The target was an HPr domain-containing protein from Eubacteriales, possibly represented here by a single domain. The binder was an antibody Fv, with its heavy chain (HC) and light chain (LC) each numbered sequentially.

Target sequence: MPEAVAEELCVKFRNIDEIQGFAKAVNQFDGDVDLKQGRITIDAKSLLGICSMNIEEEMELQVFNGDAEELKELIKKFLV

Starting Fv: VH: EVQLVESGGGLVQPGGSLRLSCAASGYTFHHDFFHWVRQAPGKGLEWIGGINEETGFSIFSPKFKGRFTISADTSKNTAYLQMNSLRAEDTAVYYCARGGILLGFKYWGQGTLVTVSS VL: DIQMTQSPSSLSASVGDRVTITCRASSSIRARNLHWYQQKPGKAPKLLIYSLPPDESGVPSRFSGSRSGTDFTLTISSLQPEDFATYYCQQIGDGPTFGQGTKVEIK

Predicted starting complex, target first:
Amino acid sequence: MPEAVAEELCVKFRNIDEIQGFAKAVNQFDGDVDLKQGRITIDAKSLLGICSMNIEEEMELQVFNGDAEELKELIKKFLV
Amino acid sequence: EVQLVESGGGLVQPGGSLRLSCAASGYTFHHDFFHWVRQAPGKGLEWIGGINEETGFSIFSPKFKGRFTISADTSKNTAYLQMNSLRAEDTAVYYCARGGILLGFKYWGQGTLVTVSS
Amino acid sequence: DIQMTQSPSSLSASVGDRVTITCRASSSIRARNLHWYQQKPGKAPKLLIYSLPPDESGVPSRFSGSRSGTDFTLTISSLQPEDFATYYCQQIGDGPTFGQGTKVEIK
């Protein structure tokens, strides 16, 4: 089973530039990261995936197979 | 049934311009992208870029940024590829595609041939 | 920018043969971000998603995918006449990129 999801992690984006910056930051992370919105889950490292979501709403972030604190530092400015 | 139909291909001289259309029907996934993919004769598939018709956000392969632009008309469920300053190496079949589960390109049009010849 | 390097570029095989095609990613990607396509001459590519969880949409069971590190493999366990085609891998990550293709020809 994957490591427990950090359910208090949510992200929100003001514009497309922030989404691009977020994807770049997450791609530096050595681990798996998902974004969830309702019933949809996508790979947080995929710019196309993120932009296929409702980008005006919060997305829940889940971390697998990696150091969640390292990720939080990388994406700190996008955290809600 | 999901269908994609490309149109607008043809013969054009070097330096010319051409606008391709991709009309979609039967599609219900509004947040997905229209993608343009080309294939030169005897060569592999090359992703050009895509556009989200709801937001107008487009993503381009760095190779094509500048000469090609992508737009969409949500009221017609249609995407467009505007190609400018065409060169012989742009000769290819141009496909439009849309995603499915896991963002794989599940739906493809039949392709439209663009020939750039002096 | 993730590059996908396919091998071999072509192969010859007989009906009934086991065929293996490999794509190597230039950096780590998740298996669910890797897709395979089949393309016959004059036709658009057709998505095969058997390198991921099973697809109910009619992909024959003889197609399977596997992953070892950055290497992804499409296997056809027993080649059929309709399987002679060109196969492409594609990663979806940070902008889709295709492998250069593998042509499977009749021997």
């Amino acid at each position: 089973m994957p490591e427990a999801v950090a359910e208090e992690l949510c992200v929100k984006f003001r514009n497309i530039d922030e989404i691009q910056g977020f994807a770049k930051a997450v791609n530096q992370f050595d681990g798996d990261v998902d974004l969830k919105q309702g019933r949809i889950t996508i790979d947080a490292k995929s710019l196309l995936g993120i932009c296929s979501m409702n980008i005006e709403e919060e997305m829940e972030l889940q971390v697998f197979n990696g150091d969640a604190e390292e990720l939080k530092e990388l994406i700190k400015k996008f955290l809600v | 049934e999901v269908q994609l139909v490309e149109s607008g291909g043809g013969l054009v001289q070097p330096g010319g311009s051409l606008r391709l259309s991709c009309a979609a029907s039967g599609y219900t996934f509004h947040h997905d992208f229209f993608h343009w993919v080309r294939q030169a004769p005897g060569k592999g598939l090359e992703w050009i870029g895509g556009i989200n018709e709801e937001t107008g956000f487009s993503i381009f392969s760095p190779k094509f940024k500048g000469r090609f632009t992508i737009s969409a008309d949500t009221s017609k469920n249609t995407a467009y590829l505007q190609m400018n300053s065409l060169r012989a190496e742009d000769t290819a079949v141009y496909y439009c595609a849309r995603g499915g589960i896991l963002l794989g390109f599940k739906y493809w049009g039949q392709g439209t041939l663009v020939t750039v010849s002096s | 920018d993730i590059q996908m390097t396919q091998s071999p570029s072509s192969l010859s095989a007989s009906v009934g043969d086991r065929v293996t095609i490999t794509c190597r990613a230039s950096s780590s990607i998740r298996a669910r971000n890797l897709h395979w396509y089949q393309q016959k001459p004059g036709k658009a590519p057709k998505l095969l998603i058997y390198s991921l969880p099973p697809d109910e949409s009619g992909v024959p069971s003889r197609f399977s995918g596997s992953r070892s590190g950055t290497d992804f493999t499409l296997t056809i366990s027993s080649l059929q006449p309709e399987d002679f085609a060109t196969y492409y891998c594609q990663q979806i990550g940070d902008g889709p990129t295709f492998g250069q293709g593998t042509k499977v020809e009749i021997k």

The target site combined hydrophobic helical residues (Ile16, Leu47, Leu48, Cys51), acidic strand residues (Asp32, Asp34, Asp43) and neighbouring loops. Initially, HC Phe33, His35, Phe57 and Ile59 and LC Pro96 covered the hydrophobic patch, while LC Arg30, Arg32 and Asn33 faced the aspartates. All structures and outcomes here came from computational prediction, and real binding may differ.

Each mutant was built on the best design so far, called the parent, and compared with it.

## Mutant 1: LC G93R

The LC G93R mutant was predicted to bind the target better. In CDR-L3, Gly93 had only grazed target Lys45, Ser46 and Leu47. Arginine hydrogen-bonded to target Asn27 and packed against Lys45, and neighbouring LC Ile92 gained a backbone hydrogen bond to Ser46. The added contact apparently outweighed any repulsion from Lys45. This mutant became the parent.

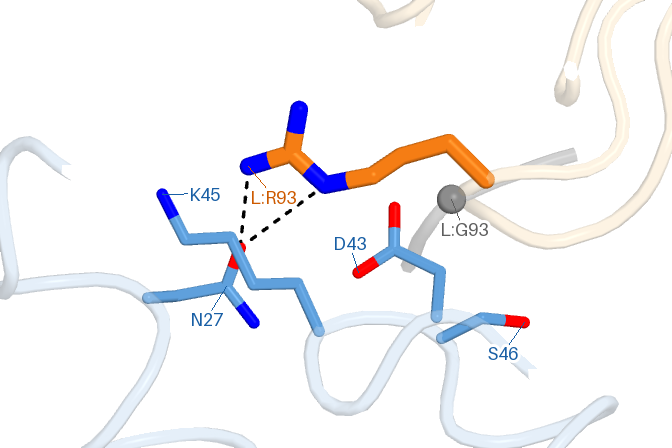
LC G93R is shown with the old residue in gray, the new side chain in orange, and target Asn27, Asp43, Lys45 and Ser46 in blue. The close-ups each come from a single predicted structure, whose polar contacts are dashed; only those that persist from model to model count as bonds in the text.

## Mutant 2: LC R93I

With LC R93I in place, the modelled binder appeared to match the parent. Isoleucine gave up the hydrogen bond to target Asn27 but removed the like-charge pairing, packed against Lys45 and Ser46, and made a backbone-to-backbone hydrogen bond with Leu47. These changes seemed to balance, suggesting that contact with this loop mattered more than charge. Arg93 was retained.

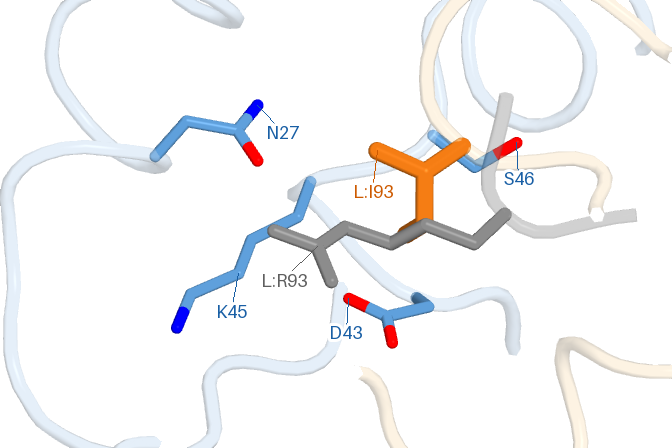
LC R93I is shown with target Asn27, Asp43, Lys45 and Ser46.

## Mutant 3: HC F57M, LC R32S/P96D

For HC F57M with LC R32S/P96D, predicted binding deteriorated sharply, and no reliable complex emerged. In the parent, HC Phe57 had packed on target Ile16 and Cys51, LC Arg32 had formed a salt bridge with Asp34, and LC Pro96 had rested on Leu48. Placing a carboxylate beside leucine may have been costly, but the substitutions could not be judged separately. The parent was kept.

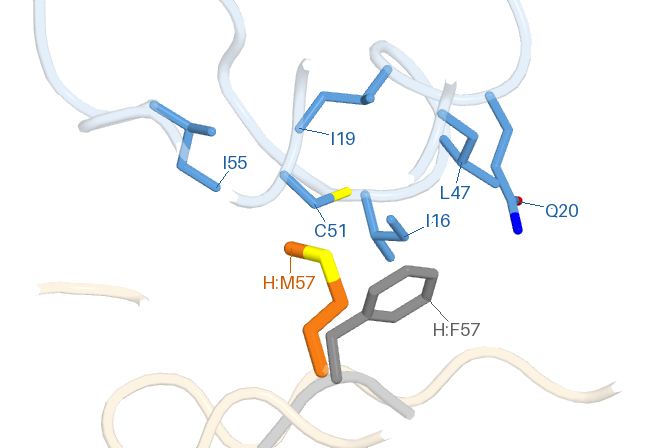
HC F57M is shown with target Ile16, Ile19, Gln20, Leu47, Cys51 and Ile55.

## Mutant 4: HC F33S/L103I, LC I92V

The binder was altered by HC F33S/L103I and LC I92V. Its predicted grip was greatly loosened, leaving no dependable binding pose. HC Phe33 in CDR-H1 had covered target Leu48 and Cys51, which a small polar serine could hardly do. The other changes were conservative: HC Leu103 had been peripheral, and LC Ile92 had bonded to Ser46 through its backbone. Losing the ring was a plausible but unisolated cause, and the mutant was dropped.

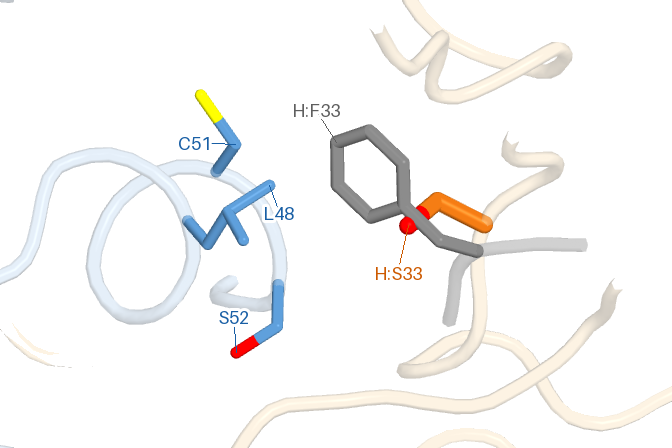
HC F33S is shown with target Leu48, Cys51 and Ser52.

## Mutant 5: HC L103F, LC R30I/R32Y

The mutant carrying HC L103F and LC R30I/R32Y was predicted to bind far worse and could not be placed confidently. In CDR-L1, Arg30 had formed salt bridges with target Asp34 and Asp43, and Arg32 with Asp34. Removing both charges presumably left the acidic strands without a partner, although added bulk at HC position 103, near target Ile42 and Gly49, may also have interfered. The parent stood.

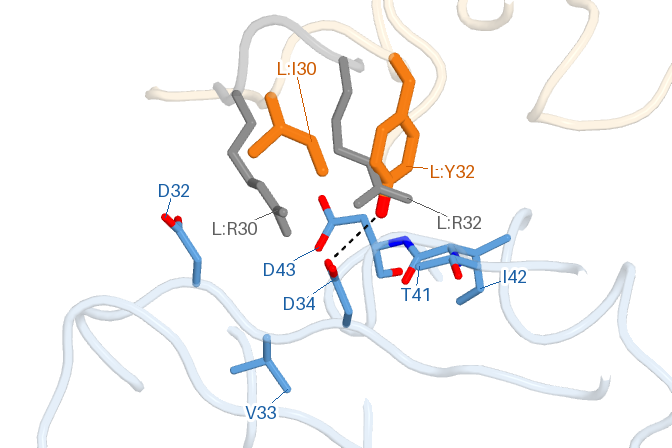
LC R30I/R32Y is shown with target Asp32, Val33, Asp34, Thr41, Ile42 and Asp43.

## Mutant 6: HC F33D

With HC F33D in place, the modelled binder fell far short of the parent and had no trustworthy pose. This substitution alone replaced the ring lying on target Leu48 and Cys51 with a short, charged side chain. Lost packing and the cost of burying a carboxylate were likely explanations. Phe33 was retained.

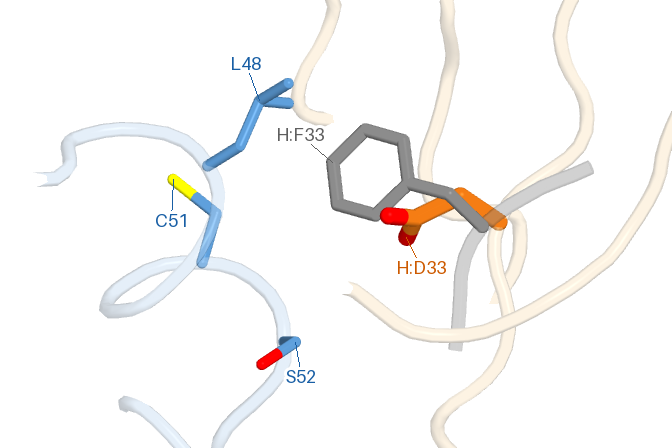
HC F33D is shown with target Leu48, Cys51 and Ser52.

## Mutant 7: HC T55Y/I101D, LC P96A

For HC T55Y/I101D with LC P96A, predicted binding improved. In CDR-H2, Thr55 had packed only on target Ile55. Tyrosine also reached Ile16 and hydrogen-bonded to the backbone of Met53 and Ile55. HC Asp101 merely brushed target Ile40, where isoleucine had made no stable contact, and LC Ala96 had less contact with Leu48 than proline. Elsewhere, HC Phe57 gained packing on Leu47, HC Leu103 on Gly49 and LC Arg32 on Asp43.

Tyrosine, offering both a ring and a hydroxyl, seemed the likeliest contributor but was not tested alone. All three substitutions entered the new parent.

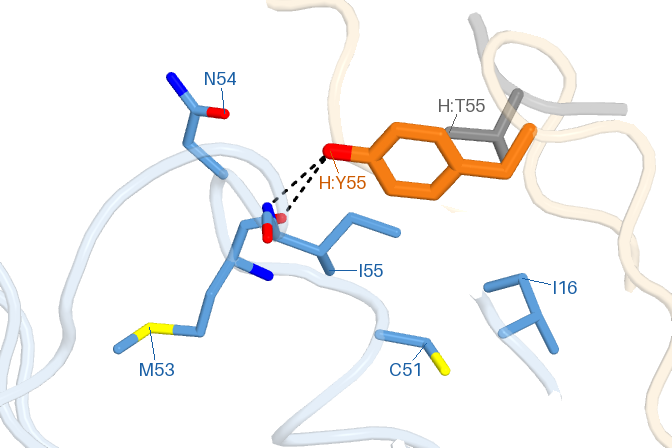
HC T55Y is shown with target Ile16, Cys51, Met53, Asn54 and Ile55.

## Mutant 8: HC N52F

The substitution HC N52F loosened the predicted grip. Asn52 in CDR-H2 had hydrogen-bonded to the backbone of target Cys51. Phenylalanine instead packed on Ile16, Cys51 and Ile55, while HC Tyr55 lost its hydrogen bonds to the target backbone and HC Phe57 lost contact with Cys51. The ring apparently crowded its neighbours as well as removing a polar anchor. Asn52 was kept.

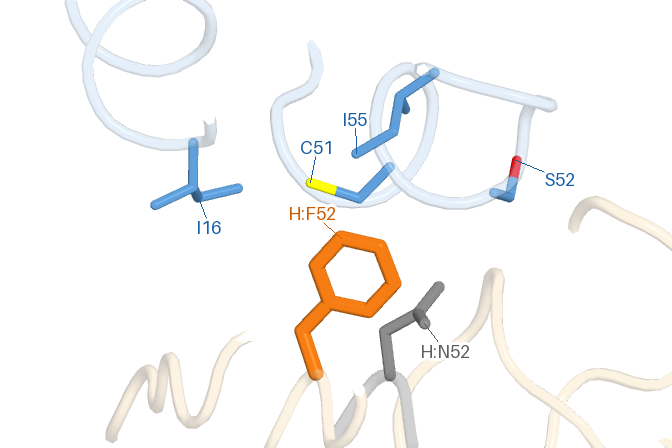
HC N52F is shown with target Ile16, Cys51, Ser52 and Ile55.

## Mutant 9: HC F57R

The HC F57R mutant was expected to bind far worse. Phe57 had spanned target Ile16, Gln20, Leu47 and Cys51. Arginine packed on Cys51 and Ile55 and hydrogen-bonded to the backbone of Cys51 and Met53. HC His31 and Phe33 gained contacts, but HC Asn52 lost its hydrogen bond and HC Tyr55 left Ile16. The new polar contacts seemed a poor exchange for covering the hydrophobic patch, and Phe57 stayed.

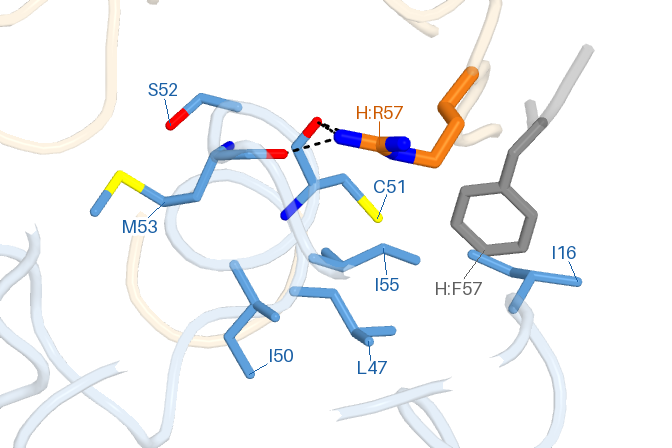
HC F57R is shown with target Ile16, Leu47, Ile50, Cys51, Ser52, Met53 and Ile55.

## Mutant 10: HC H31Y

With HC H31Y in place, the binder was predicted to roughly equal the parent. His31 in CDR-H1 had packed on target Met53 and Asn54. Tyrosine preserved this packing, extended it to Ser52 and hydrogen-bonded to Asn54. The contacts did not explain the absence of a gain. His31 was retained.

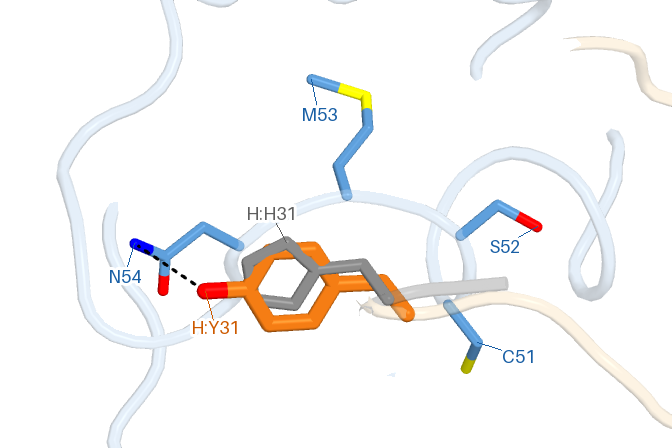
HC H31Y is shown with target Cys51, Ser52, Met53 and Asn54.

## Mutant 11: HC H31S/F33A/F57R

For HC H31S/F33A/F57R, computed binding deteriorated severely, with no credible pose. The mutant lacked the rings that had packed on target Met53 and Asn54 (His31), Leu48 and Cys51 (Phe33), and Ile16 and Leu47 (Phe57). F57R had already been damaging alone, so the cost of the other substitutions was unresolved. None was adopted.

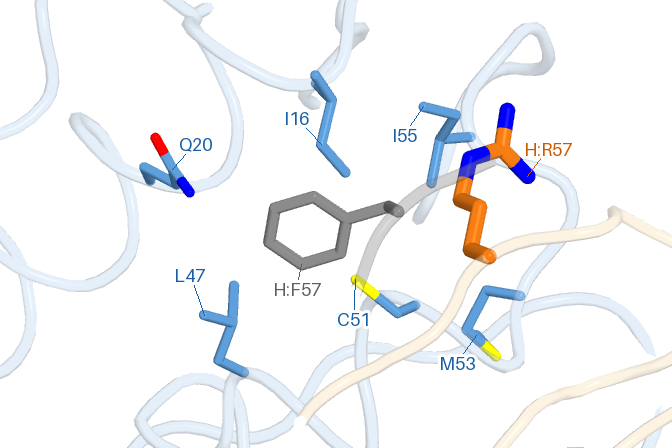
HC F57R is shown with target Ile16, Gln20, Leu47, Cys51, Met53 and Ile55.

## Mutant 12: HC L103G, LC R30H/R93F

The binder was altered by HC L103G and LC R30H/R93F, and its predicted hold weakened greatly. HC Gly103 lost leucine's packing on target Ile42 and Gly49. LC His30 still touched Asp32 but lost the salt bridges to Asp34 and Asp43 and the hydrogen bond to the Val33 backbone. LC Phe93 packed on Lys45 without arginine's hydrogen bonds. Since position 93 had tolerated isoleucine, the other losses seemed more suspect, though none was isolated. The parent was kept.

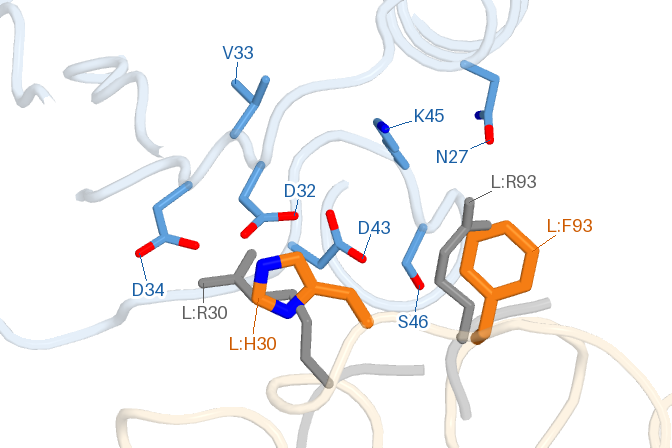
LC R30H/R93F is shown with target Asn27, Asp32, Val33, Asp34, Asp43, Lys45 and Ser46.

## Mutant 13: LC R32I

The LC R32I mutant was predicted to bind better. Arg32 had made a salt bridge with target Asp34 and a hydrogen bond to the Thr41 backbone. Isoleucine instead packed on Thr41 and Ile42, LC Asn33 gained packing on Asp43, and LC Arg93 no longer sat close to the charge of Lys45. With LC Arg30 still pairing with Asp34, compact nonpolar contact was apparently worth more than another charge. This mutant became the parent.

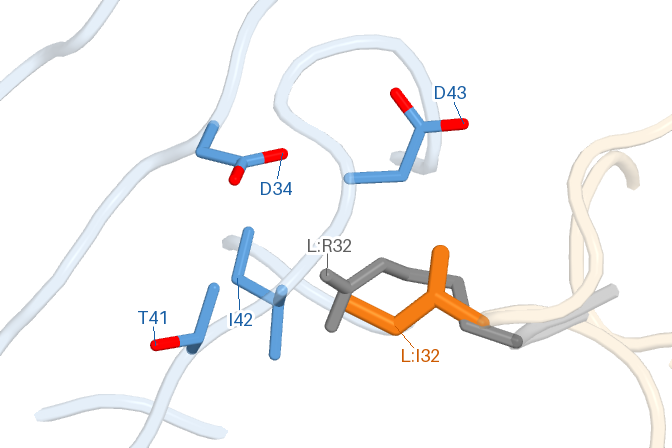
LC R32I is shown with target Asp34, Thr41, Ile42 and Asp43.

## Mutant 14: HC N52F/E54R/G104A

With HC N52F/E54R/G104A in place, the modelled binder underperformed the parent. HC Arg54 turned a like-charge pairing with target Glu56 into a salt bridge, while HC position 104 remained without stable contact. However, Phe52 lost the hydrogen bond to target Cys51, and HC Tyr55 lost its bond to the Ile55 backbone. This echoed N52F alone, which may have masked any benefit from E54R. The mutant was dropped.

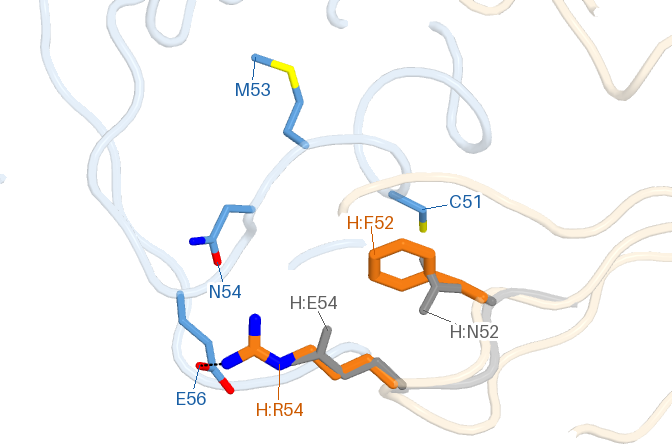
HC N52F/E54R is shown with target Cys51, Met53, Asn54 and Glu56.

## Mutant 15: HC L102S

For HC L102S, predicted binding persisted about unchanged. Neither leucine nor serine at this CDR-H3 position made lasting contact with the target, which probably explained the tolerance. Leu102 was retained.

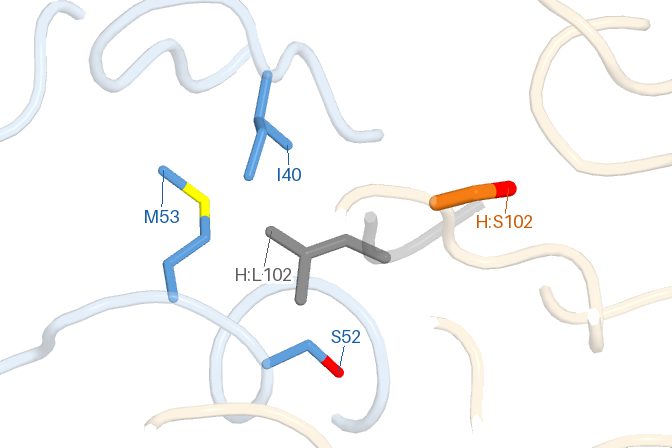
HC L102S is shown with target Ile40, Ser52 and Met53.

## Best design and target preferences

The best design was mutant 13, carrying HC T55Y/I101D and LC R32I/G93R/P96A. It had a confidently modelled interface and was predicted to bind far better than the starting Fv.

Final Fv: VH: EVQLVESGGGLVQPGGSLRLSCAASGYTFHHDFFHWVRQAPGKGLEWIGGINEEYGFSIFSPKFKGRFTISADTSKNTAYLQMNSLRAEDTAVYYCARGGDLLGFKYWGQGTLVTVSS VL: DIQMTQSPSSLSASVGDRVTITCRASSSIRAINLHWYQQKPGKAPKLLIYSLPPDESGVPSRFSGSRSGTDFTLTISSLQPEDFATYYCQQIRDGATFGQGTKVEIK

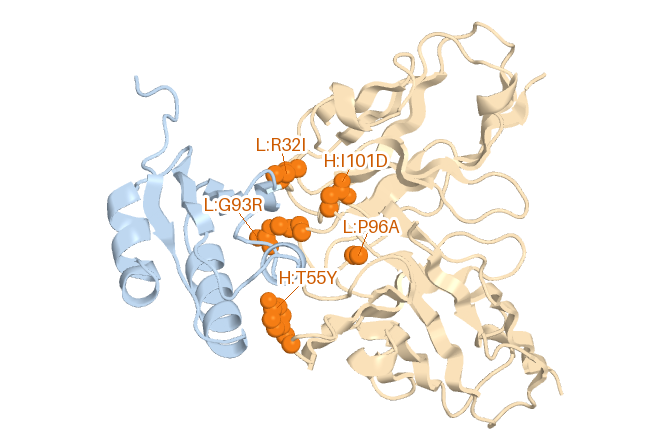
The final complex is shown with the target in pale blue, the binder in pale orange and side chains differing from the start as orange spheres.

The predictions favored aromatic cover over target Ile16, Leu47, Leu48 and Cys51 from HC Phe33 and Phe57, supported by HC His35 and Ile59. Beside this patch, they favored a small hydrogen-bonding residue at HC 52 and, less certainly, tyrosine at HC 55, both engaging the target backbone. At the acidic strands, the preferred arrangement was LC Arg30 pairing with Asp34 and Asp43, LC Asn33 bonding to Asp43, and nonpolar LC Ile32 against Thr41 and Ile42. LC 93 did better with arginine or isoleucine against the Lys45 loop than with glycine.

The changes to avoid were charged replacements for HC Phe33 or Phe57, a bulky ring at HC 52 and, on evidence from combined substitutions only, removal of LC Arg30.